# Antibody mutations against a bacterial DUF2555 domain-containing protein

Target sequence: MTAIEMSKRNHIPNLTTEEVEELALRLESDDYRNPFDGLQDWHFLRAIAFQRPELVEPYIHLLDLEAYDEA

Starting antibody Fv: VH: EVQLVESGGGLVQPGGSLRLSCAASGFTFSDYIMNWVRQAPGKGLEWVGEILGFGPLVTTHYAESVKGRFTISRDDSKNSLYLQMNSLKTEDTAVYYCARGPKTVPKKSSDESRAMPWGQGTTVTVSS VL: DIVMTQTPLSLSVTPGQPASISCKSSQSPLYSGGSRRLNWVLQKPGQSPQRLIYEVSKRISGVPDRFSGSGSGTDFTLKISRVEAEDVGVYYCMQSFLPWTFGQGTKLEIK

Predicted structure:
Amino acid sequence: MTAIEMSKRNHIPNLTTEEVEELALRLESDDYRNPFDGLQDWHFLRAIAFQRPELVEPYIHLLDLEAYDEA
Amino acid sequence: EVQLVESGGGLVQPGGSLRLSCAASGFTFSDYIMNWVRQAPGKGLEWVGEILGFGPLVTTHYAESVKGRFTISRDDSKNSLYLQMNSLKTEDTAVYYCARGPKTVPKKSSDESRAMPWGQGTTVTVSS
Amino acid sequence: DIVMTQTPLSLSVTPGQPASISCKSSQSPLYSGGSRRLNWVLQKPGQSPQRLIYEVSKRISGVPDRFSGSGSGTDFTLKISRVEAEDVGVYYCMQSFLPWTFGQGTKLEIK
Repeated sequence: MTAIEMSKRNHIPNLTTEEVEELALRLESDDYRNPFDGLQDWHFLRAIAFQRPELVEPYIHLLDLEAYDEA
Repeated sequence: EVQLVESGGGLVQPGGSLRLSCAASGFTFSDYIMNWVRQAPGKGLEWVGEILGFGPLVTTHYAESVKGRFTISRDDSKNSLYLQMNSLKTEDTAVYYCARGPKTVPKKSSDESRAMPWGQGTTVTVSS
Repeated sequence: DIVMTQTPLSLSVTPGQPASISCKSSQSPLYSGGSRRLNWVLQKPGQSPQRLIYEVSKRISGVPDRFSGSGSGTDFTLKISRVEAEDVGVYYCMQSFLPWTFGQGTKLEIK
């Protein structure tokens, strides 16, 4: 985990609803030029869910890996 | 055949350290979230932590009871999961299981990927 | 954190009779995709745990149809329509989203 990623996690107690919405919109759009940026956003949303699950509730479908369980 | 085999358990004094390993086979190890779960003697199951991701983008999460003392790592080239346990306490005494979580890739799933296989466990005893 | 509370903690059943195990969560599983992350896990004597039921009511392949799961909101139930000797062990309800959380377990015995 990089210093930037650790800094993002330290910000989680102070995240706003608007910041989480922007993160979710990026993930929903899936218009990343670098696929690692999309993976970083997904990991961050999951980290938010561990600390402040109420902020992630509207976007839980973006973290639900079993939603991809169809053959 | 999917197999998970834990090793590295033993007797250790409080304050000591121990490293557990989990050897995986029969599935694409890097596709899955991996978990450690423990079971104290005569007690129920307690989640210890998870590790997800691959390559340079690996993330871990821990139960509050072990944060700062335990570290989960994985080596995808060796199909292996590890648990480094430091500053051990008597309440850490348990059978430790590795267990496969869901896939982290958003593509294919199956009845096999839902099976949530567990290893046989390795016993850690923390005692004076 | 979500707390999963099972009742009863111990159950002794005559072979062929039904059994029912209740699981209550301390919070609605709204952030876990509704109730989709409610599982039932069985640990047979001397064995590792195994998943029986996922998504509240769906059986893992190979699990007999005498096992059924149901529930919504914070209240969930596992039923065994006709208990057999092979069903002995400890049953856990489990929330498998974030983090994994388990009930205390229900020990099922044959009397």

The site is largely helical. The heavy chain covers target Phe36, Leu39, Trp42, His43 and Arg46, the light chain meets target Ile60, Leu63, Asp64 and Glu66, and both touch target Phe50.

All structures and outcomes here come from computer prediction rather than experiment. Each design is built on and compared with the template, the best design so far. Numbering is sequential along each chain.

## Heavy-chain p.Leu52Asp

What happens when aspartate replaces this CDR-H2 leucine, which rests against target Trp42 and Arg46?

Prediction: The design ranks lower. It cannot be placed reliably on the target, so contacts offer no explanation.

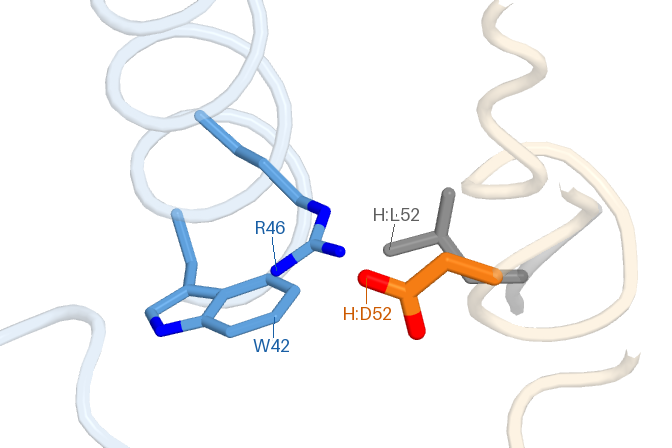
Heavy-chain p.Leu52Asp overlaid on the template pose, with the old side chain gray, the new orange, and target Trp42 and Arg46 blue. Dashes in these pictures mark polar contacts in a single prediction; only those that persist from model to model count as bonds in the text.

## Light-chain p.Pro99Lys

How does lysine compare with this CDR-L3 proline, which grazes target Phe50?

Prediction: Lysine comes out ahead and enters the template. It also only grazes Phe50, and light-chain Arg37 loses its salt bridge to target Glu66, leaving the gain unexplained.

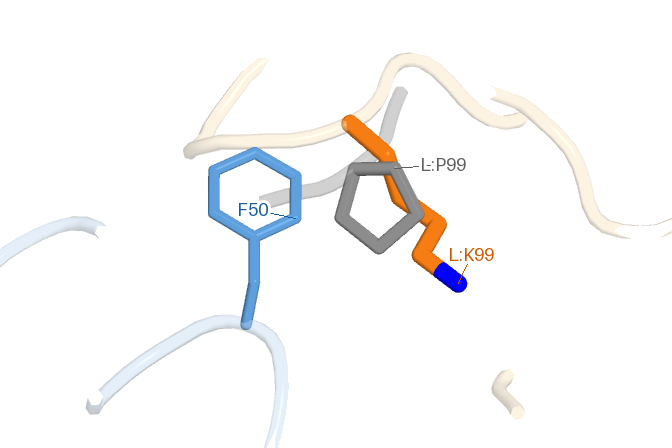
Light-chain p.Pro99Lys beside target Phe50.

## Heavy-chain p.Ile33Phe + light-chain p.Phe97His

CDR-H1 Ile33 brushes target Arg46 and Leu65, while CDR-L3 Phe97 lies against target Ile60 and Leu63. What if both change?

Prediction: The pair falls behind. Heavy-chain Phe33 packs against target Trp42, Arg46 and Leu65, but heavy-chain Leu52 and Pro102 lose contacts there, and light-chain His97 loses target Leu63. Crowding or reduced hydrophobic coverage could be responsible.

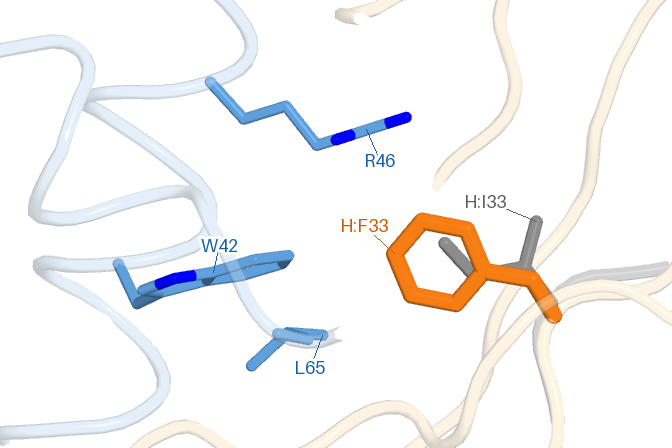
Heavy-chain p.Ile33Phe with target Trp42, Arg46 and Leu65.

## Heavy-chain p.Glu50Asp

This CDR-H2 glutamate forms a salt bridge with target Arg46 and touches target Phe50. Does its length matter?

Prediction: Shortening it is predicted to destabilize the complex. Aspartate keeps the bridge but misses Phe50, suggesting that glutamate's extra methylene supplies useful packing.

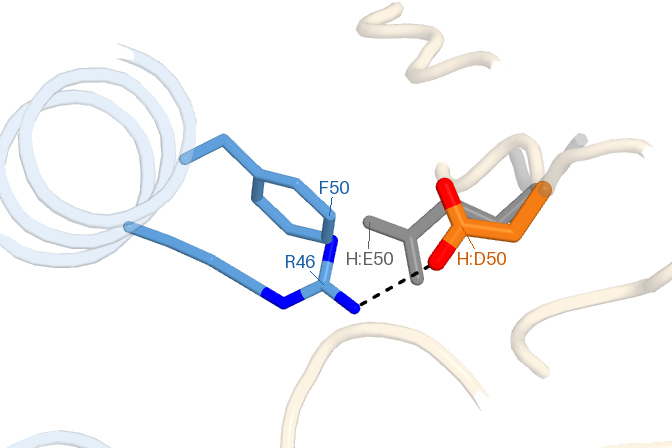
Heavy-chain p.Glu50Asp with target Arg46 and Phe50.

## Heavy-chain p.Leu52Asp + p.Pro56Asp

In CDR-H2, Leu52 contacts target Trp42, His43 and Arg46, and Pro56 contacts target Phe36. How do two aspartates fare?

Prediction: This design ranks higher and becomes the template. In a shifted pose, heavy-chain Asp52 hydrogen-bonds to target His43 and forms a salt bridge with Arg46. Heavy-chain Phe54 gains packing against target Phe36 and His43 and a backbone hydrogen bond to Gln40. Since Asp52 alone ranked lower earlier, its value probably depends on its surroundings.

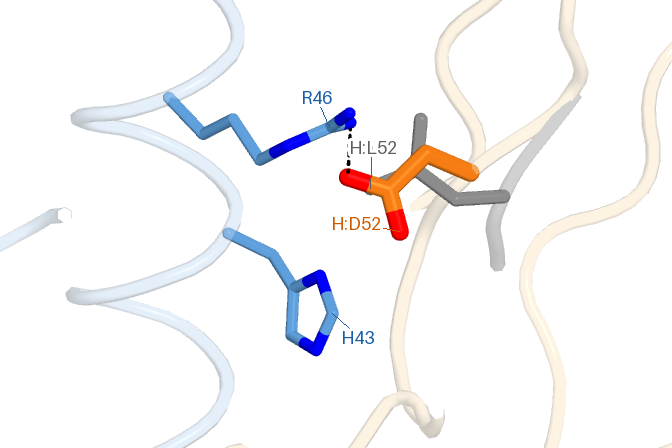
Heavy-chain p.Leu52Asp with target His43 and Arg46, the old binder overlaid on the new pose.

## Heavy-chain p.Pro106Met

What does methionine do in place of this CDR-H3 proline, which sits against target Leu39 and Trp42?

Prediction: It ranks far lower. Methionine only skims target Leu39, Trp42 and Leu65. Proline's compact ring probably both fits this hydrophobic patch and shapes the loop.

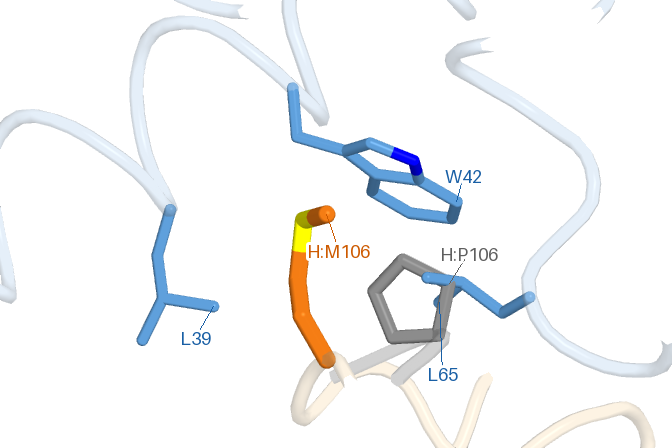
Heavy-chain p.Pro106Met with target Leu39, Trp42 and Leu65, overlaid in the new pose.

## Light-chain p.Lys99Phe

This CDR-L3 lysine now leans on target Phe50. Does an aromatic ring make a difference?

Prediction: The ranking is about level, and lysine stays. Phenylalanine keeps the contact, while heavy-chain Trp47 loses its own with target Phe50, perhaps offsetting any benefit.

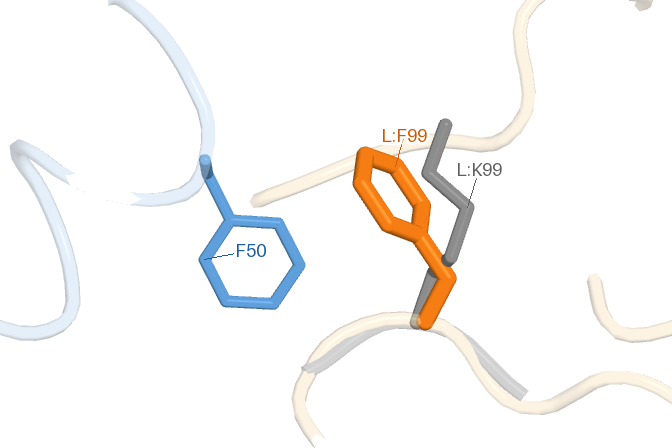
Light-chain p.Lys99Phe beside target Phe50.

## Heavy-chain p.Leu57Ile + p.Lys107Arg + p.Ser109Asp

CDR-H2 Leu57 covers target Gln40, His43 and Phe44. In CDR-H3, Lys107 brushes target Tyr68, and Ser109 brushes target Tyr68 and Glu70. What follows from changing all three?

Prediction: The design comes out behind. Heavy-chain Ile57 trades target His43 and Phe44 for Ile4, and heavy-chain Arg107 makes a backbone hydrogen bond to target Asp69. Heavy-chain Asp109 approaches target Glu66, so repulsion may contribute alongside lost packing.

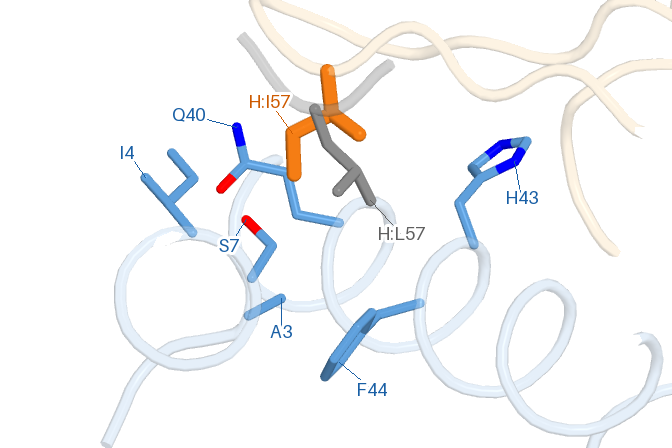
Heavy-chain p.Leu57Ile with target Ile4, Gln40, His43 and Phe44.

## Heavy-chain p.Asp56Leu + p.Ser110Asn + light-chain p.Lys99Gln

CDR-H2 Asp56 grazes target Gln40, CDR-H3 Ser110 has no lasting contact, and CDR-L3 Lys99 rests on target Phe50. How do their replacements rank?

Prediction: They fall far behind. Heavy-chain Leu56 and Asn110 find no steady partner, and light-chain Gln99 only brushes target Phe50. The contacts do not explain so large a drop, and no mutation is isolated.

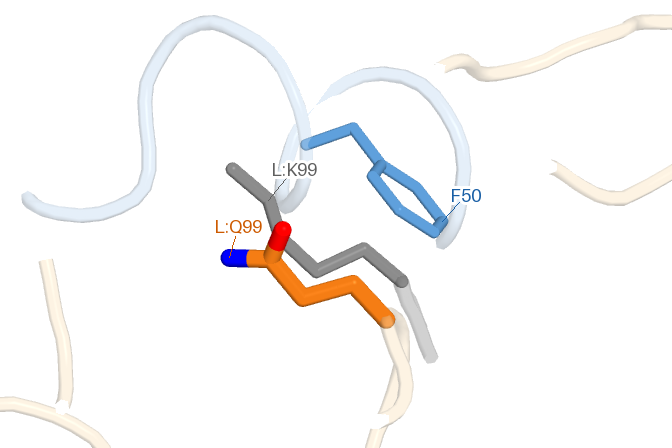
Light-chain p.Lys99Gln beside target Phe50.

## Heavy-chain p.Val105Met + light-chain p.Glu55Arg + p.Leu98Trp

CDR-H3 Val105 touches target Leu39, CDR-L2 Glu55 lies near the similarly charged target Glu66 and Asp69, and CDR-L3 Leu98 meets target Arg46, Ala49 and Phe50. What do added bulk and a charge reversal bring?

Prediction: The combination ranks far lower, with no dependable pose. The larger side chains may not fit, but no contacts are available to check this.

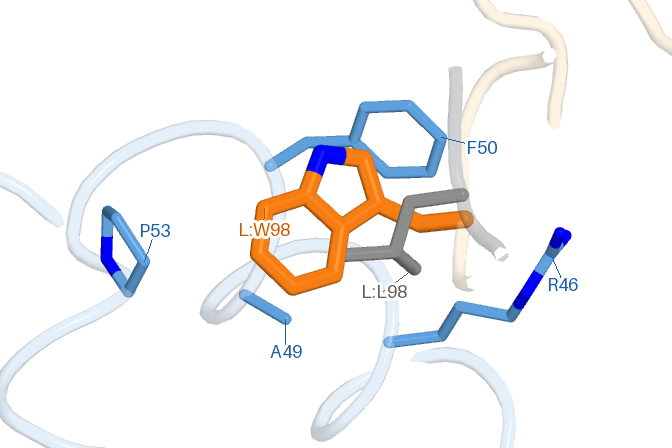
Light-chain p.Leu98Trp with target Arg46, Ala49, Phe50 and Pro53.

## Light-chain p.Tyr31His

What if histidine replaces this CDR-L1 tyrosine, which packs against target Ile60?

Prediction: The two roughly tie, and tyrosine stays. Histidine contacts target Glu57 instead, apparently an even exchange.

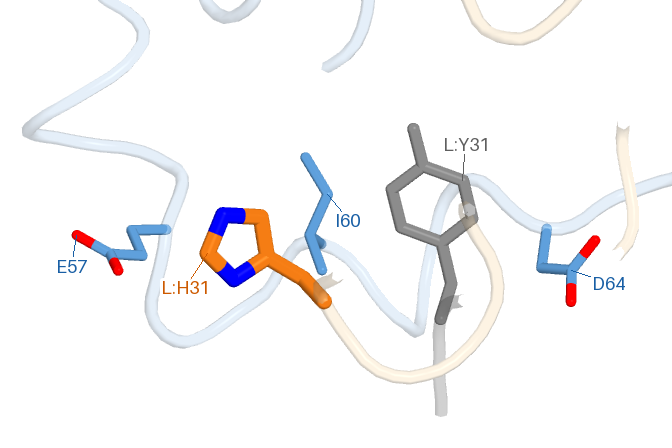
Light-chain p.Tyr31His with target Glu57, Ile60 and Asp64.

## Heavy-chain p.Asp52Ala

This CDR-H2 aspartate hydrogen-bonds to target His43 and pairs with target Arg46. What happens without its carboxylate?

Prediction: Removing it is predicted to destabilize the complex. The pose moves and alanine scarcely reaches either residue, suggesting that these polar contacts help anchor the present template.

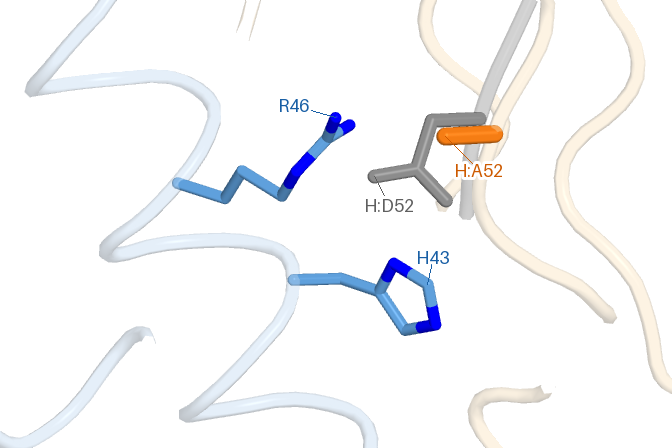
Heavy-chain p.Asp52Ala with target His43 and Arg46.

## Heavy-chain p.Ser109Ile + p.Asp111Tyr

In CDR-H3, Ser109 skims target Tyr68 and Glu70, while Asp111 has no steady partner. How do larger side chains perform?

Prediction: They rank lower. Both contact target Glu66, and the tyrosine also reaches Tyr68. However, the pose shifts, heavy-chain Phe54 loses its hydrogen bond, and heavy-chain Leu57 leaves target His43 and Phe44. These losses may outweigh the gains.

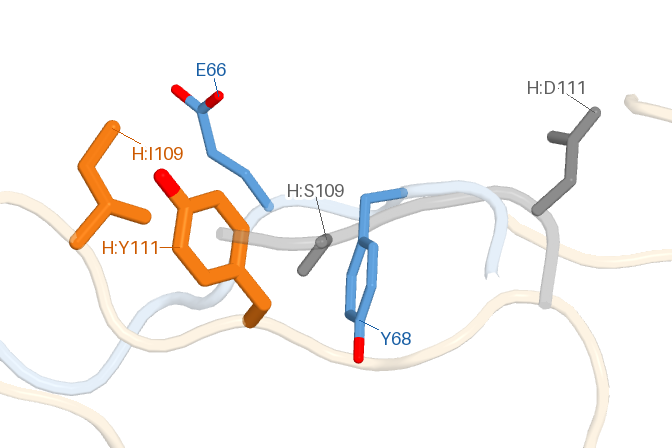
Heavy-chain p.Ser109Ile + p.Asp111Tyr with target Glu66 and Tyr68, overlaid in the new pose.

## Heavy-chain p.Asp56His

This CDR-H2 aspartate makes only glancing contact with target Gln40. What does histidine change?

Prediction: The design comes out far behind. Histidine's backbone hydrogen-bonds to that of target Met1, but the pose shifts, costing heavy-chain Phe54 its hydrogen bond and heavy-chain Leu57 and Thr59 some packing. Aspartate may help indirectly by positioning the loop.

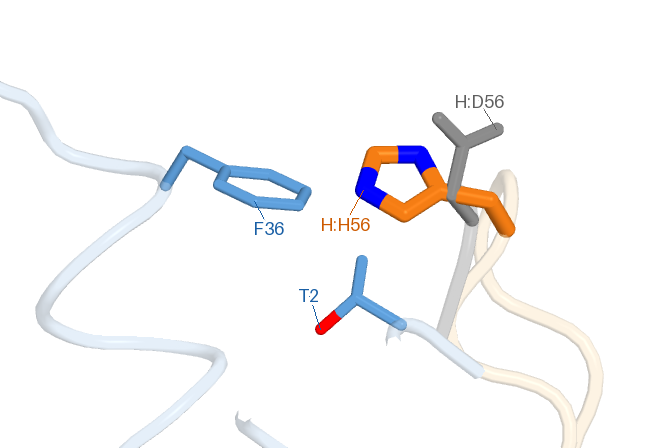
Heavy-chain p.Asp56His with target Thr2 and Phe36, overlaid in the new pose.

## Heavy-chain p.Phe54Trp

This CDR-H2 phenylalanine nestles among target Phe36, Leu39, Gln40 and His43, its backbone hydrogen-bonded to Gln40. How does a bigger ring compare?

Prediction: Tryptophan ranks lower. It keeps those neighbors but loses the hydrogen bond, and heavy-chain Trp47, Leu57 and Thr59 lose packing. Its bulk probably forces the accompanying shift in pose.

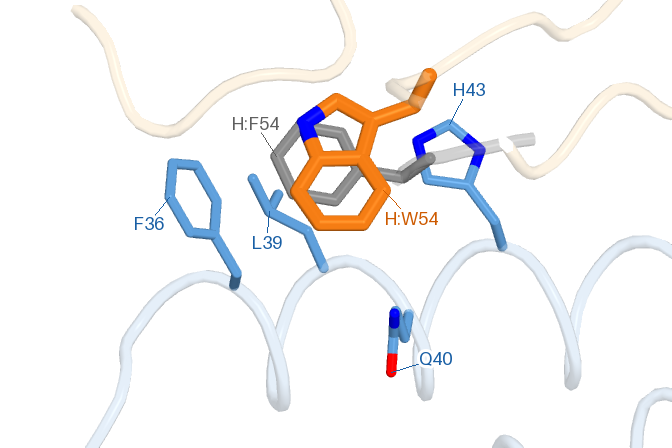
Heavy-chain p.Phe54Trp with target Phe36, Leu39, Gln40 and His43.

## Heavy-chain p.Lys103Pro + light-chain p.Gly34Lys + p.Lys99Gln

CDR-H3 Lys103 and CDR-L1 Gly34 lack steady target contacts, while CDR-L3 Lys99 lies against target Phe50. What is the effect of replacing them together?

Prediction: The design ranks higher and becomes the template. Heavy-chain Pro103 and light-chain Lys34 make no lasting contact, and light-chain Gln99 only grazes target Phe50. Contacts do not explain the gain; stiffer loops might, but no single mutation can be credited.

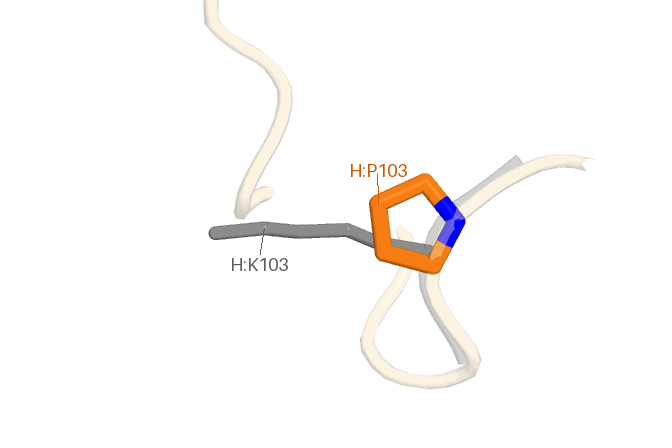
Heavy-chain p.Lys103Pro, with no target residue near enough to draw.

## The best design

The last template is the best overall and ranks far above the start in the prediction. It carries heavy-chain p.Leu52Asp + p.Pro56Asp + p.Lys103Pro and light-chain p.Gly34Lys + p.Pro99Gln.

Final sequence: VH: EVQLVESGGGLVQPGGSLRLSCAASGFTFSDYIMNWVRQAPGKGLEWVGEIDGFGDLVTTHYAESVKGRFTISRDDSKNSLYLQMNSLKTEDTAVYYCARGPPTVPKKSSDESRAMPWGQGTTVTVSS VL: DIVMTQTPLSLSVTPGQPASISCKSSQSPLYSGKSRRLNWVLQKPGQSPQRLIYEVSKRISGVPDRFSGSGSGTDFTLKISRVEAEDVGVYYCMQSFLQWTFGQGTKLEIK

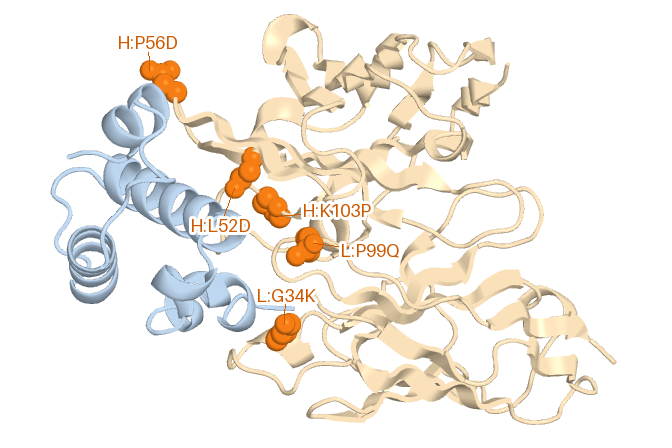
The final complex, with the target pale blue, the binder pale orange, and side chains that differ from the start as orange spheres.

## What does this target want?

The predictions favor acidic side chains around target Arg46 and His43: glutamate at heavy-chain 50, and aspartate at 52 when accompanied by Asp56. They also favor closely fitted hydrophobic groups, with heavy-chain Phe54 and Pro106 covering target Phe36, Leu39 and Trp42.

Heavy-chain Leu57 and light-chain Phe97 and Leu98 extend the modelled packing to target Phe44, Ile60 and Phe50, respectively, although they were changed only in combinations. Light-chain Arg37 supplies a positive charge for target Glu66, while light-chain positions 31 and 99 tolerate some variety.

The predictions argue against trimming the acids at heavy-chain 50 and 52, enlarging heavy-chain 54 or 106, or adding peripheral contacts at the expense of CDR-H2's fit along the target helix.